The starting design was a 65-residue minibinder modelled against succinate dehydrogenase assembly factor 2 from Rhodospirillales, and it sat with its third helix lying along the target's surface.

Target sequence: MTGDQISADEAGLRRRLLFQSKHRGVKELDLILGRFAEAHLSQFHMAALQQFAVLLGEPDPDIYDWLVGRVPLPARLQNPVTGLLLDFTNREKTAL

Starting binder: RDILVEMAHQAVEEGEGLPEDERKSFYKKQLLFLEDQARREYKDEKDKDDAIFLIRLLLKDAIEQ

In silico complex, binder last:
């Protein structure tokens, strides 16, 4: 795969993940995930985008419980991207 | 699920039915009210902090729209 095709694939995936982050249909998730995506997705390359995509594929009630902190994030989802997301959410908790 | 967070959702919807020039004032009053209720009603600090976070998330966004 050429460098131009890799960049096009990343751009397409980034646009899709940004849209998915903002359109969950659960207002709290739309706000948290949407703000996170706006702040971080431009800086992600393919590996990070794929890690974020895996998280976004989980059921909304599970994502909600993980981000609020009611249920610990399962080990299979612990990676640099979900670390950034939890840090981002904690900063939101203190800033609001 | 949380009753105060549900009330924040309802406040956002109710404010959408108000004239535009009344919305921010309504949302600000709801925010102060629900924060105060959370501080009074929750004994567990984590439950209180989580409720206040979610109330603020919803209503501050509504104020800024």
């Amino acid at each position: 795969m050429t460098g131009d095709q890799i960049s096009a694939d990343e751009a397409g995936l980034r646009r899709r993940l940004l849209f998915q982050s903002k359109h969950r249909g659960v207002k709290e998730l739309d706000l948290i995930l949407g703000r996170f995506a706006e702040a971080h997705l431009s800086q992600f390359h393919m590996a990070a985008l794929q890690q974020f995509a895996v998280l976004l594929g989980e059921p909304d009630p599970d994502i909600y419980d993980w981000l609020v902190g009611r249920v610990p994030l399962p080990a299979r989802l612990q990676n640099p991207v979900t670390g950034l997301l939890l840090d981002f959410t904690n900063r939101e908790k203190t800033a609001l | 699920r949380d009753i105060l967070v549900e009330m924040a959702h309802q406040a956002v919807e109710e404010g959408e039915g108000l004239p535009e020039d009344e919305r921010k004032s309504f949302y600000k009053k709801q925010l102060l009210f629900l924060e105060d209720q959370a501080r009074r009603e929750y004994k567990d600090e984590k439950d209180k902090d989580d409720a206040i976070f979610l109330i603020r998330l919803l209503l501050k966004d509504a104020i800024e729209q």

On that helix, the binder's Phe53 nestled among the target's Ile32, Thr89, Glu92, Lys93 and Leu96, with Leu54, Leu57 and Leu58 continuing a hydrophobic stripe toward the target's Glu28 and Leu31. Around the stripe, the binder's Lys46 and Arg56 hydrogen-bonded to the target backbone, and its Asp61 formed a salt bridge with the target's Arg35. His9 reached in from the binder's first helix to the target's Glu28.

Every structure and every effect on binding described here was computed, and none was measured. Each variant carried substitutions in the binder and was compared with the current lead, which at first was the starting design.

With the starting design as the baseline, L57I sharply lowered predicted affinity. Leu57 had fitted among the target's Glu28, Leu31, Ile32 and Leu96, and with isoleucine there the binder could not be placed reliably. The two side chains are equally large and about equally greasy, so shape is the likely issue: isoleucine branches right beside the backbone, moving its bulk closer to the helix.

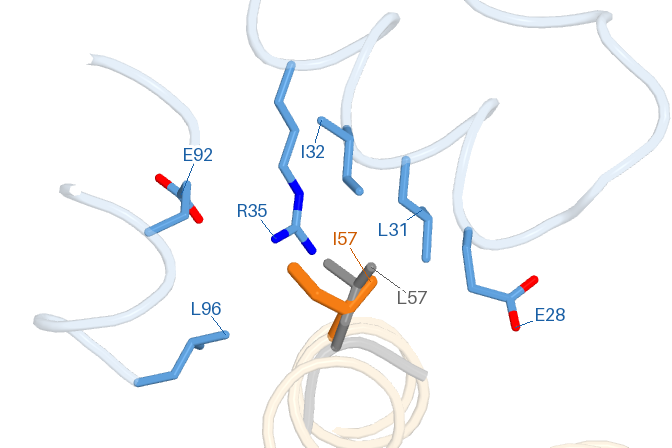
L57I beside the target's Glu28, Leu31, Ile32 and Leu96, with the old side chain in gray, the new one in orange and target residues in blue. Here and below, any dashes link polar atoms that lie close in one sampled model; the text goes by what most predictions agree on, which may be fewer bonds.

With D2E/L57V, predicted binding weakened greatly. Asp2, in a loop at the start of the binder, had only grazed the target's Arg70, whereas Leu57 was central to the interface. No dependable binding mode emerged. Valine branches like isoleucine and is shorter still, which makes it the likelier culprit, though the two substitutions were not separated.

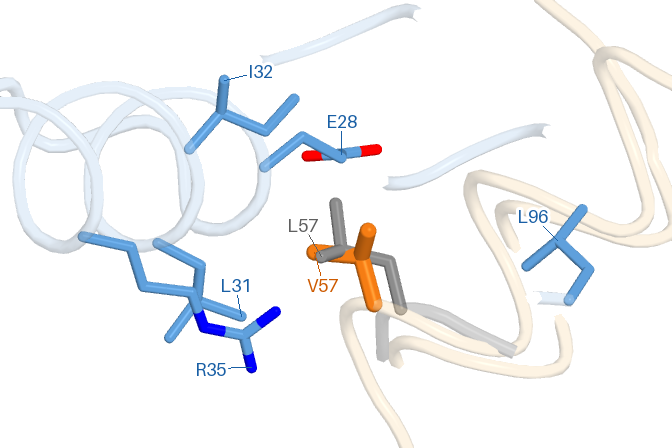
L57V with the target's Glu28, Leu31, Ile32 and Leu96.

The L54F/L57H variant was predicted to bind much less strongly than the current lead. Leu54 had rested against the target's Glu28 and Val68, one helical turn from Leu57. Both leucines became flat rings, one of them polar, and the position of the binder became uncertain. Either ring could have spoiled the fit.

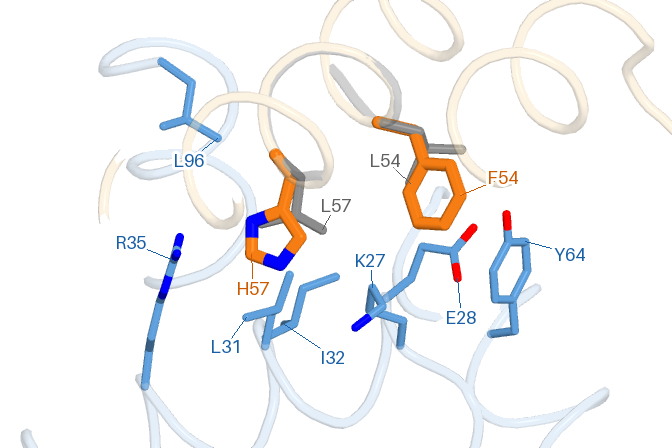
L54F/L57H laid onto the earlier design's pose, near the target's Glu28, Leu31, Ile32 and Tyr64.

Edited by F53Y/R56N, the binder was expected to bind far less strongly, and it found no clear seat on the target. Tyrosine adds a hydroxyl to a ring that had been surrounded by target side chains. Asparagine is much shorter than Arg56, which had lain along the target's Leu96 and hydrogen-bonded to its backbone. An awkwardly placed hydroxyl, a lost bond or both could account for the result.

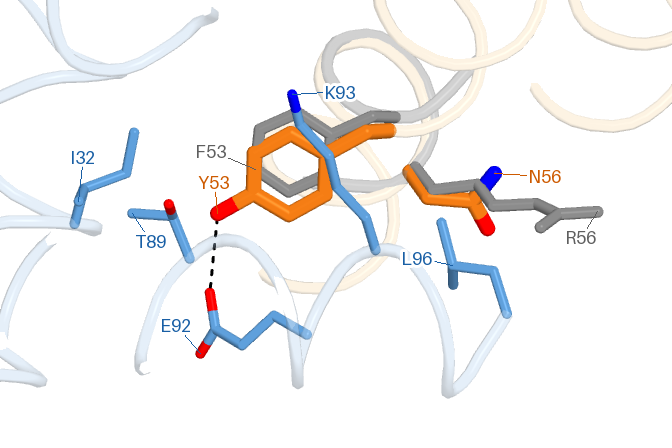
F53Y/R56N with the target's Ile32, Thr89, Glu92, Lys93 and Leu96.

With D2T/L58H, the binder's modelled hold on the target loosened drastically. Leu58 had leaned on the target's Lys27 and Glu28, charged residues whose carbon stems can still offer a hydrophobic surface. Histidine may cover those stems poorly, but the complex was too uncertain to show this, and the threonine may have contributed.

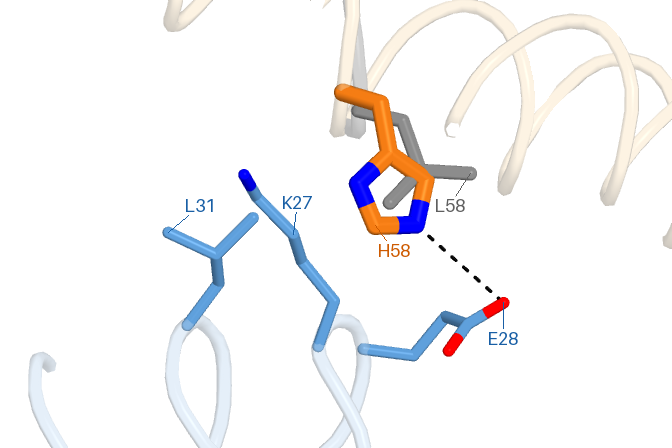
L58H next to the target's Lys27, Glu28 and Leu31.

When H9N/D61Y was introduced into the current lead, predicted binding declined. Asn9 kept the hydrogen bond to the target's Glu28 but lost the histidine's snug contact with it. Tyr61 still touched the target's Leu31 but, being neutral, gave up the salt bridge to Arg35. New salt bridges, from the binder's Arg1 to Glu28 and from its Glu13 to Lys27, evidently did not make up the difference.

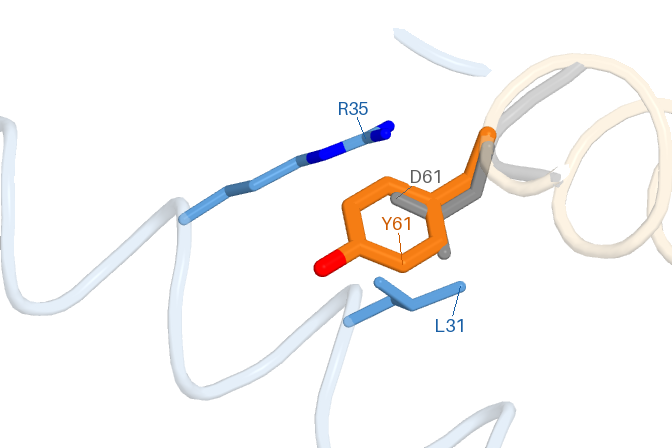
D61Y with the target's Leu31 and Arg35.

Against the same baseline, K46F/F53D cut predicted affinity steeply, leaving no trustworthy model of the complex. Phenylalanine cannot supply the side-chain hydrogen bond that Lys46 had made to the backbone of the target's Val68. Aspartate at 53 probably did more harm, since it replaced a large ring with a small negative charge close to the target's Ile32 and Glu92.

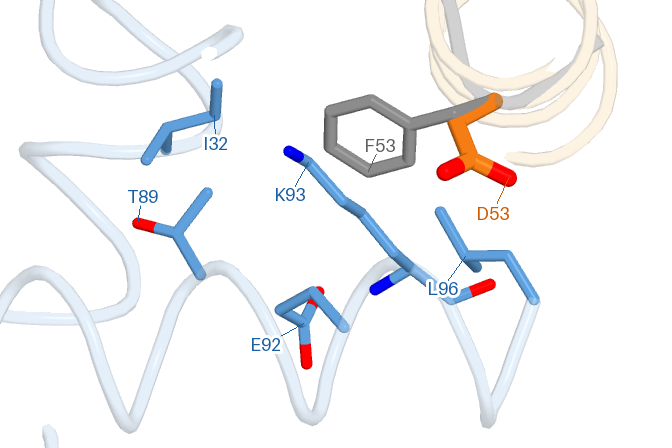
F53D laid onto the earlier design's pose, among the target's Ile32, Thr89, Glu92, Lys93 and Leu96.

With H9I/K46I, computed binding weakened severely. Ile9 only brushed the target's Lys27 and Glu28, and Ile46 made no lasting contact, so the hydrogen bonds to Glu28 and the Val68 backbone were both gone. The binder's Arg1 picked up Glu28 and its Leu54 reached Tyr64, without rescuing the variant. The hydrophobic stripe was unedited, which suggests that at least one of these polar flanking residues mattered.

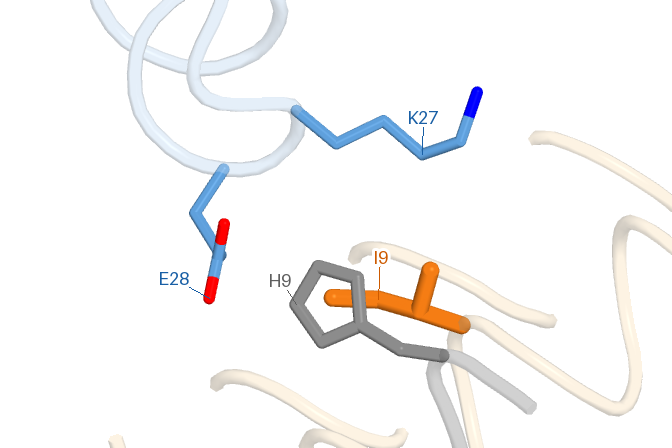
H9I near the target's Lys27 and Glu28.

For L57M/L58F, the prediction was much weaker binding than the current lead's. Both positions stayed hydrophobic, yet the binder no longer settled convincingly over the target's Lys27, Glu28, Leu31 and Ile32. Methionine is longer and more flexible than leucine, and phenylalanine is broader, so at least one of the two sites seems to need a particular shape.

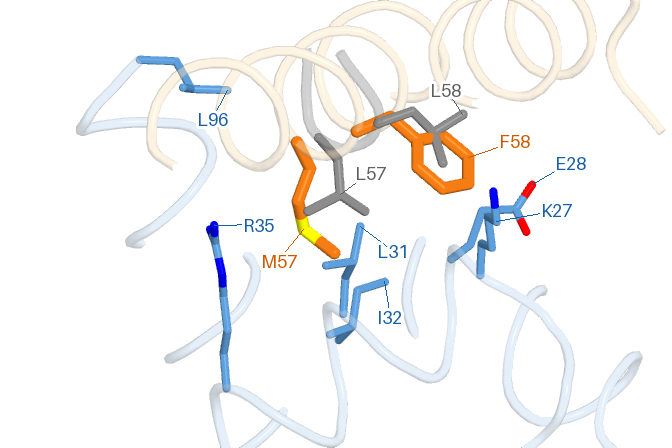
L57M/L58F with the target's Lys27, Glu28, Leu31, Ile32 and Leu96.

Given L58V/D61E, the binder was predicted to bind far less strongly, and its placement was unresolved. Both substitutions look mild. However, valine shortens the side chain that had met the target's Lys27 and Glu28, while glutamate pushes the charge that had paired with Arg35 one carbon farther out. Either change in reach might be responsible.

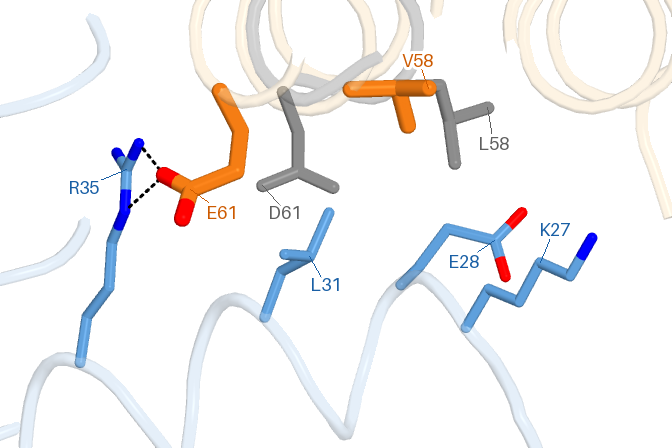
L58V/D61E facing the target's Lys27, Glu28, Leu31 and Arg35.

With D2Y/D50N, the predicted hold on the target tightened greatly. Tyr2 hydrogen-bonded to the target's Arg70, which the aspartate had hardly reached. Asn50 kept the aspartate's contact with the target's Val68 and added hydrogen bonds to the Val68 backbone and to Lys93. An amide can both donate and accept hydrogen bonds, whereas a charged aspartate only accepts, which plausibly suits a spot between a backbone carbonyl and a lysine. The binder's Leu54 also gained contact with Tyr64. The two substitutions shared the credit, and this variant became the current lead.

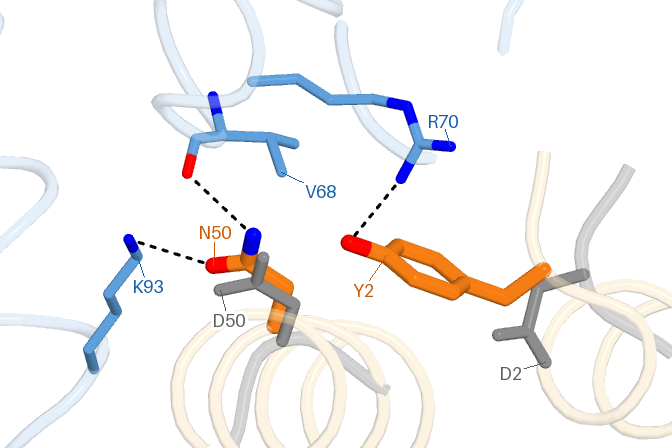
D2Y/D50N with the target's Val68, Arg70 and Lys93.

When F53K was introduced into the new lead, predicted binding fell a long way, and the binder lost its well-defined position. This time position 53 was changed alone. Lysine might seem a partner for the target's Glu92, but it would also bring its charge near Lys93, and a thin chain probably cannot cover Ile32 and Leu96 as a ring does.

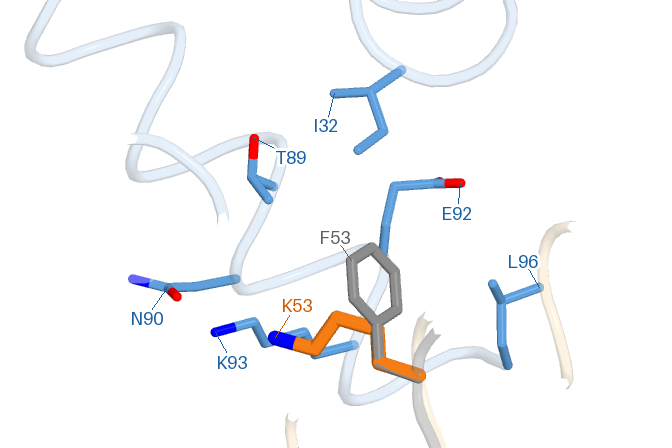
F53K laid onto the earlier design's pose, with the target's Ile32, Thr89, Glu92, Lys93 and Leu96.

Relative to the current lead, H9R/L57E greatly reduced predicted affinity. Arginine could in principle pair with the target's Glu28, as His9 had through a hydrogen bond, but no reliable complex formed to show it. Glutamate at 57 would sit among the target's Leu31, Ile32 and Leu96 and beside the like-charged Glu28, making it the more likely source of trouble.

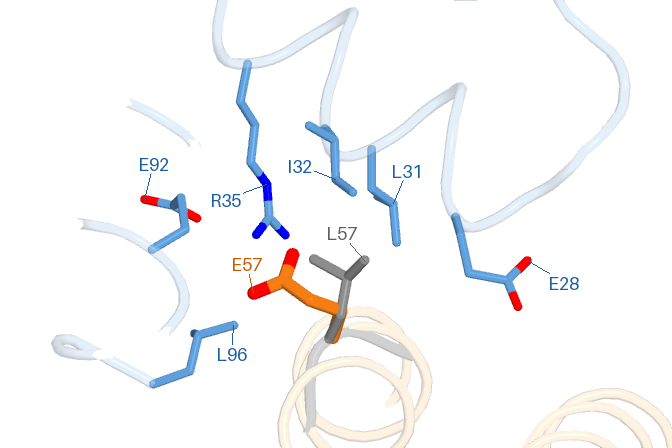
L57E laid onto the earlier design's pose, near the target's Glu28, Leu31, Ile32 and Leu96.

With Y2F, modelled binding weakened. Removing only the hydroxyl took away the hydrogen bond to the target's Arg70, and the bare ring kept no consistent contact with the target. This suggests that the tyrosine had been useful in its own right, with the hydroxyl helping to hold the ring by the arginine.

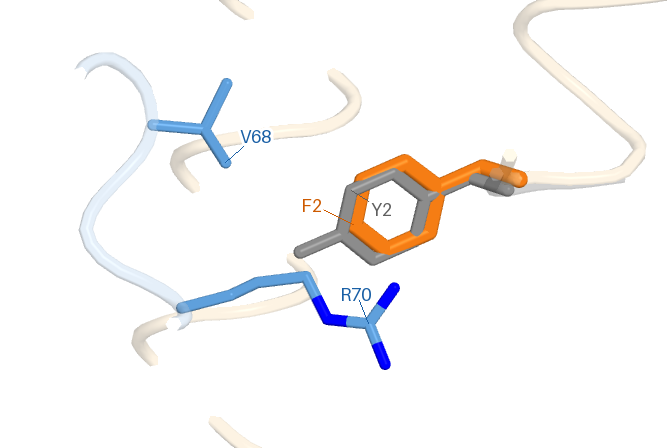
Y2F near the target's Val68 and Arg70.

The F53W/K60N variant was expected to bind less strongly than the current lead. Trp53 stayed in the phenylalanine's site, gaining the target's Val68 and losing Glu92, while Asn60 gave up the lysine's faint touch on Leu96. Along the helix, the binder's Leu54 came off Val68, Leu57 came off Leu96, and Asp61 lost its salt bridge to Arg35. The larger ring may have levered the helix out of place, although it was not tested alone.

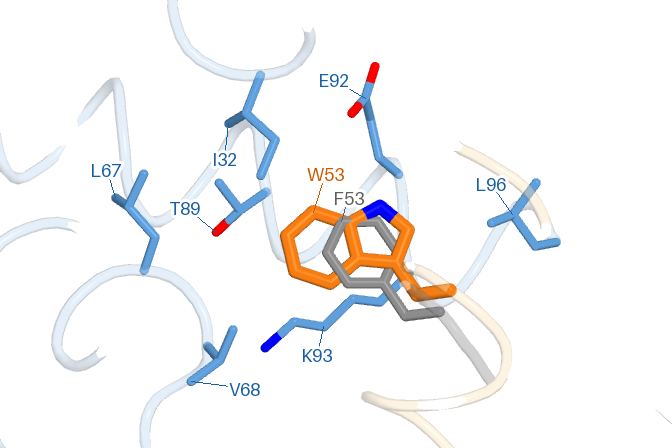
F53W among the target's Ile32, Val68, Thr89, Glu92, Lys93 and Leu96.

Edited by L58M, the binder was predicted to bind much less strongly. Met58 lay against the target's Lys27 and Glu28 just as leucine had. The binder's His9 gained contact with Lys27, and its Asp61 lost a salt bridge that it made to Lys27 in the current lead. Methionine may have disturbed that lysine, but these small shifts do not fully explain so large a drop.

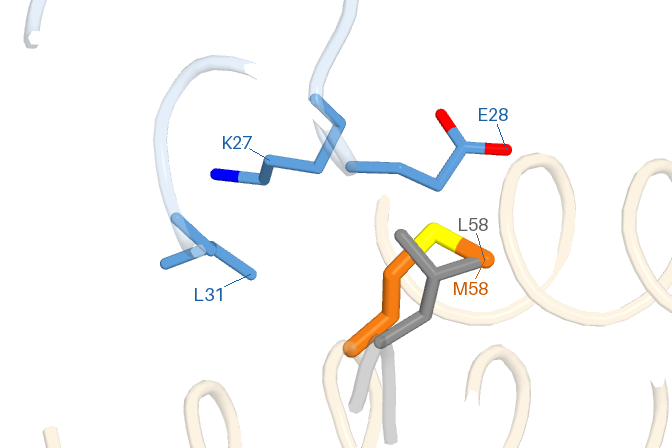
L58M with the target's Lys27, Glu28 and Leu31.

With F53R, the computed hold on the target loosened dramatically, and no credible arrangement of the two proteins remained. Arginine has a flat end group, but it is charged and strongly hydrated. As with lysine, the nearby target Glu92 apparently could not compensate for the loss of an aromatic ring against Ile32 and Leu96.

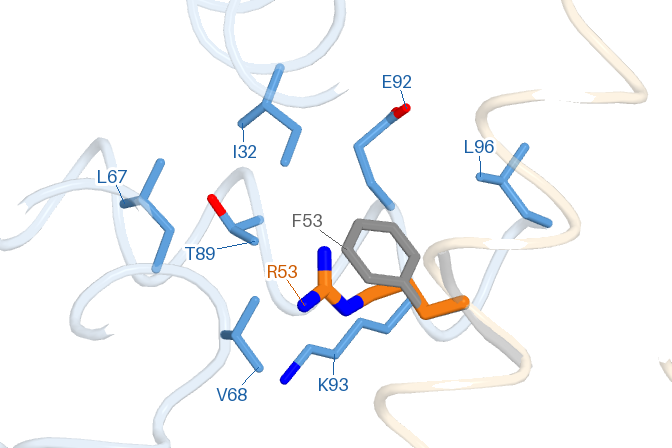
F53R laid onto the earlier design's pose, with the target's Ile32, Thr89, Glu92, Lys93 and Leu96.

When V12L was introduced into the current lead, predicted binding improved. Neither valine nor leucine at this position in the binder's first helix made sustained contact with the target. The contact gained was elsewhere, a salt bridge from the binder's Arg1 to the target's Asp65. Leucine favors helices more than valine does and may have steadied this part of the binder, but the contacts do not establish a cause. The substitution was carried forward into the current lead.

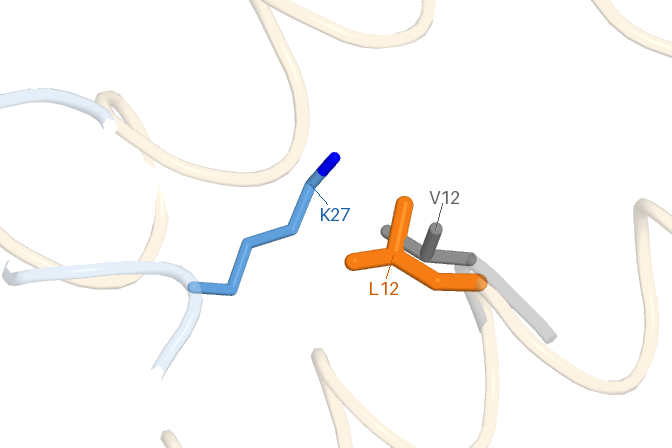
V12L with the target's Lys27.

With that lead as the baseline, R56V/L57Y lowered predicted affinity by a wide margin. Valine cannot reproduce the hydrogen bond from Arg56 to the backbone of the target's Leu96, and tyrosine is probably too bulky for the space Leu57 filled by Leu31 and Ile32. The binder could not be positioned with any certainty, and the two effects could not be separated.

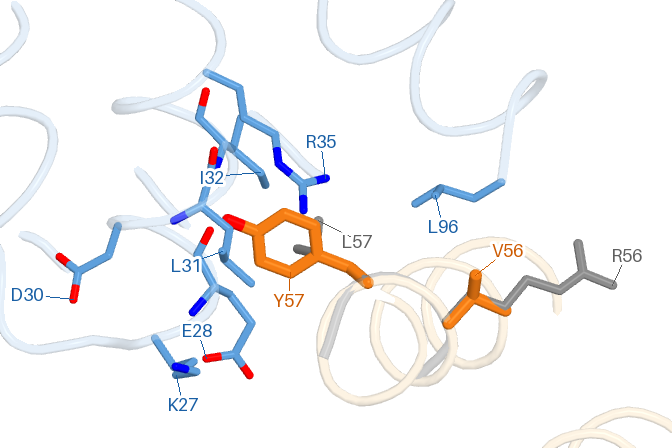
R56V/L57Y laid onto the earlier design's pose, near the target's Glu28, Leu31, Ile32 and Leu96.

The best design overall was the starting binder with D2Y/V12L/D50N. It had a confidently modelled interface and was predicted to bind far more strongly than the start.

Final binder: RYILVEMAHQALEEGEGLPEDERKSFYKKQLLFLEDQARREYKDEKDKDNAIFLIRLLLKDAIEQ

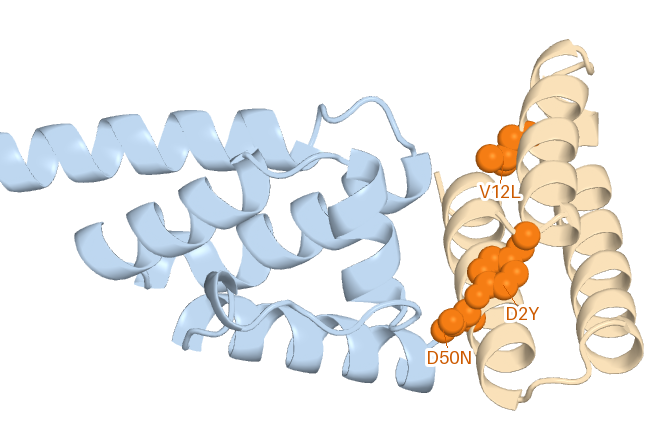
The whole final complex, with the target in pale blue, the binder in pale orange and the side chains that differ from the start as orange spheres.

The predictions favor a closely fitted hydrophobic center on the binder's third helix. That means phenylalanine at 53, against the target's Ile32, Thr89 and Leu96, and leucine at 57, against Leu31 and Ile32. Leucines at 54 and 58 cover the target's Tyr64, Val68, Lys27 and Glu28. Charges at 53 are best avoided, as are even conservative swaps such as isoleucine at 57 or methionine at 58, each of which was costly on its own. The evidence for Leu54 comes only from a paired substitution.

Around that center, the predictions favor polar side chains with specific partners. The binder's Asn50 links the target's Val68 backbone and Lys93, while its Tyr2 lies against Arg70 in the final model and did better than phenylalanine. Also worth keeping, though changed only in pairs, are the binder's His9 for Glu28, Asp61 for Lys27 and Arg35, Arg56 for the Leu96 backbone, and Lys46 for the loop backbone, at Gly69 in the final model. Leucine is preferred to valine at 12, away from direct contact. Against this target, the predicted gains came from leaving the hydrophobic center intact and refining the residues around it.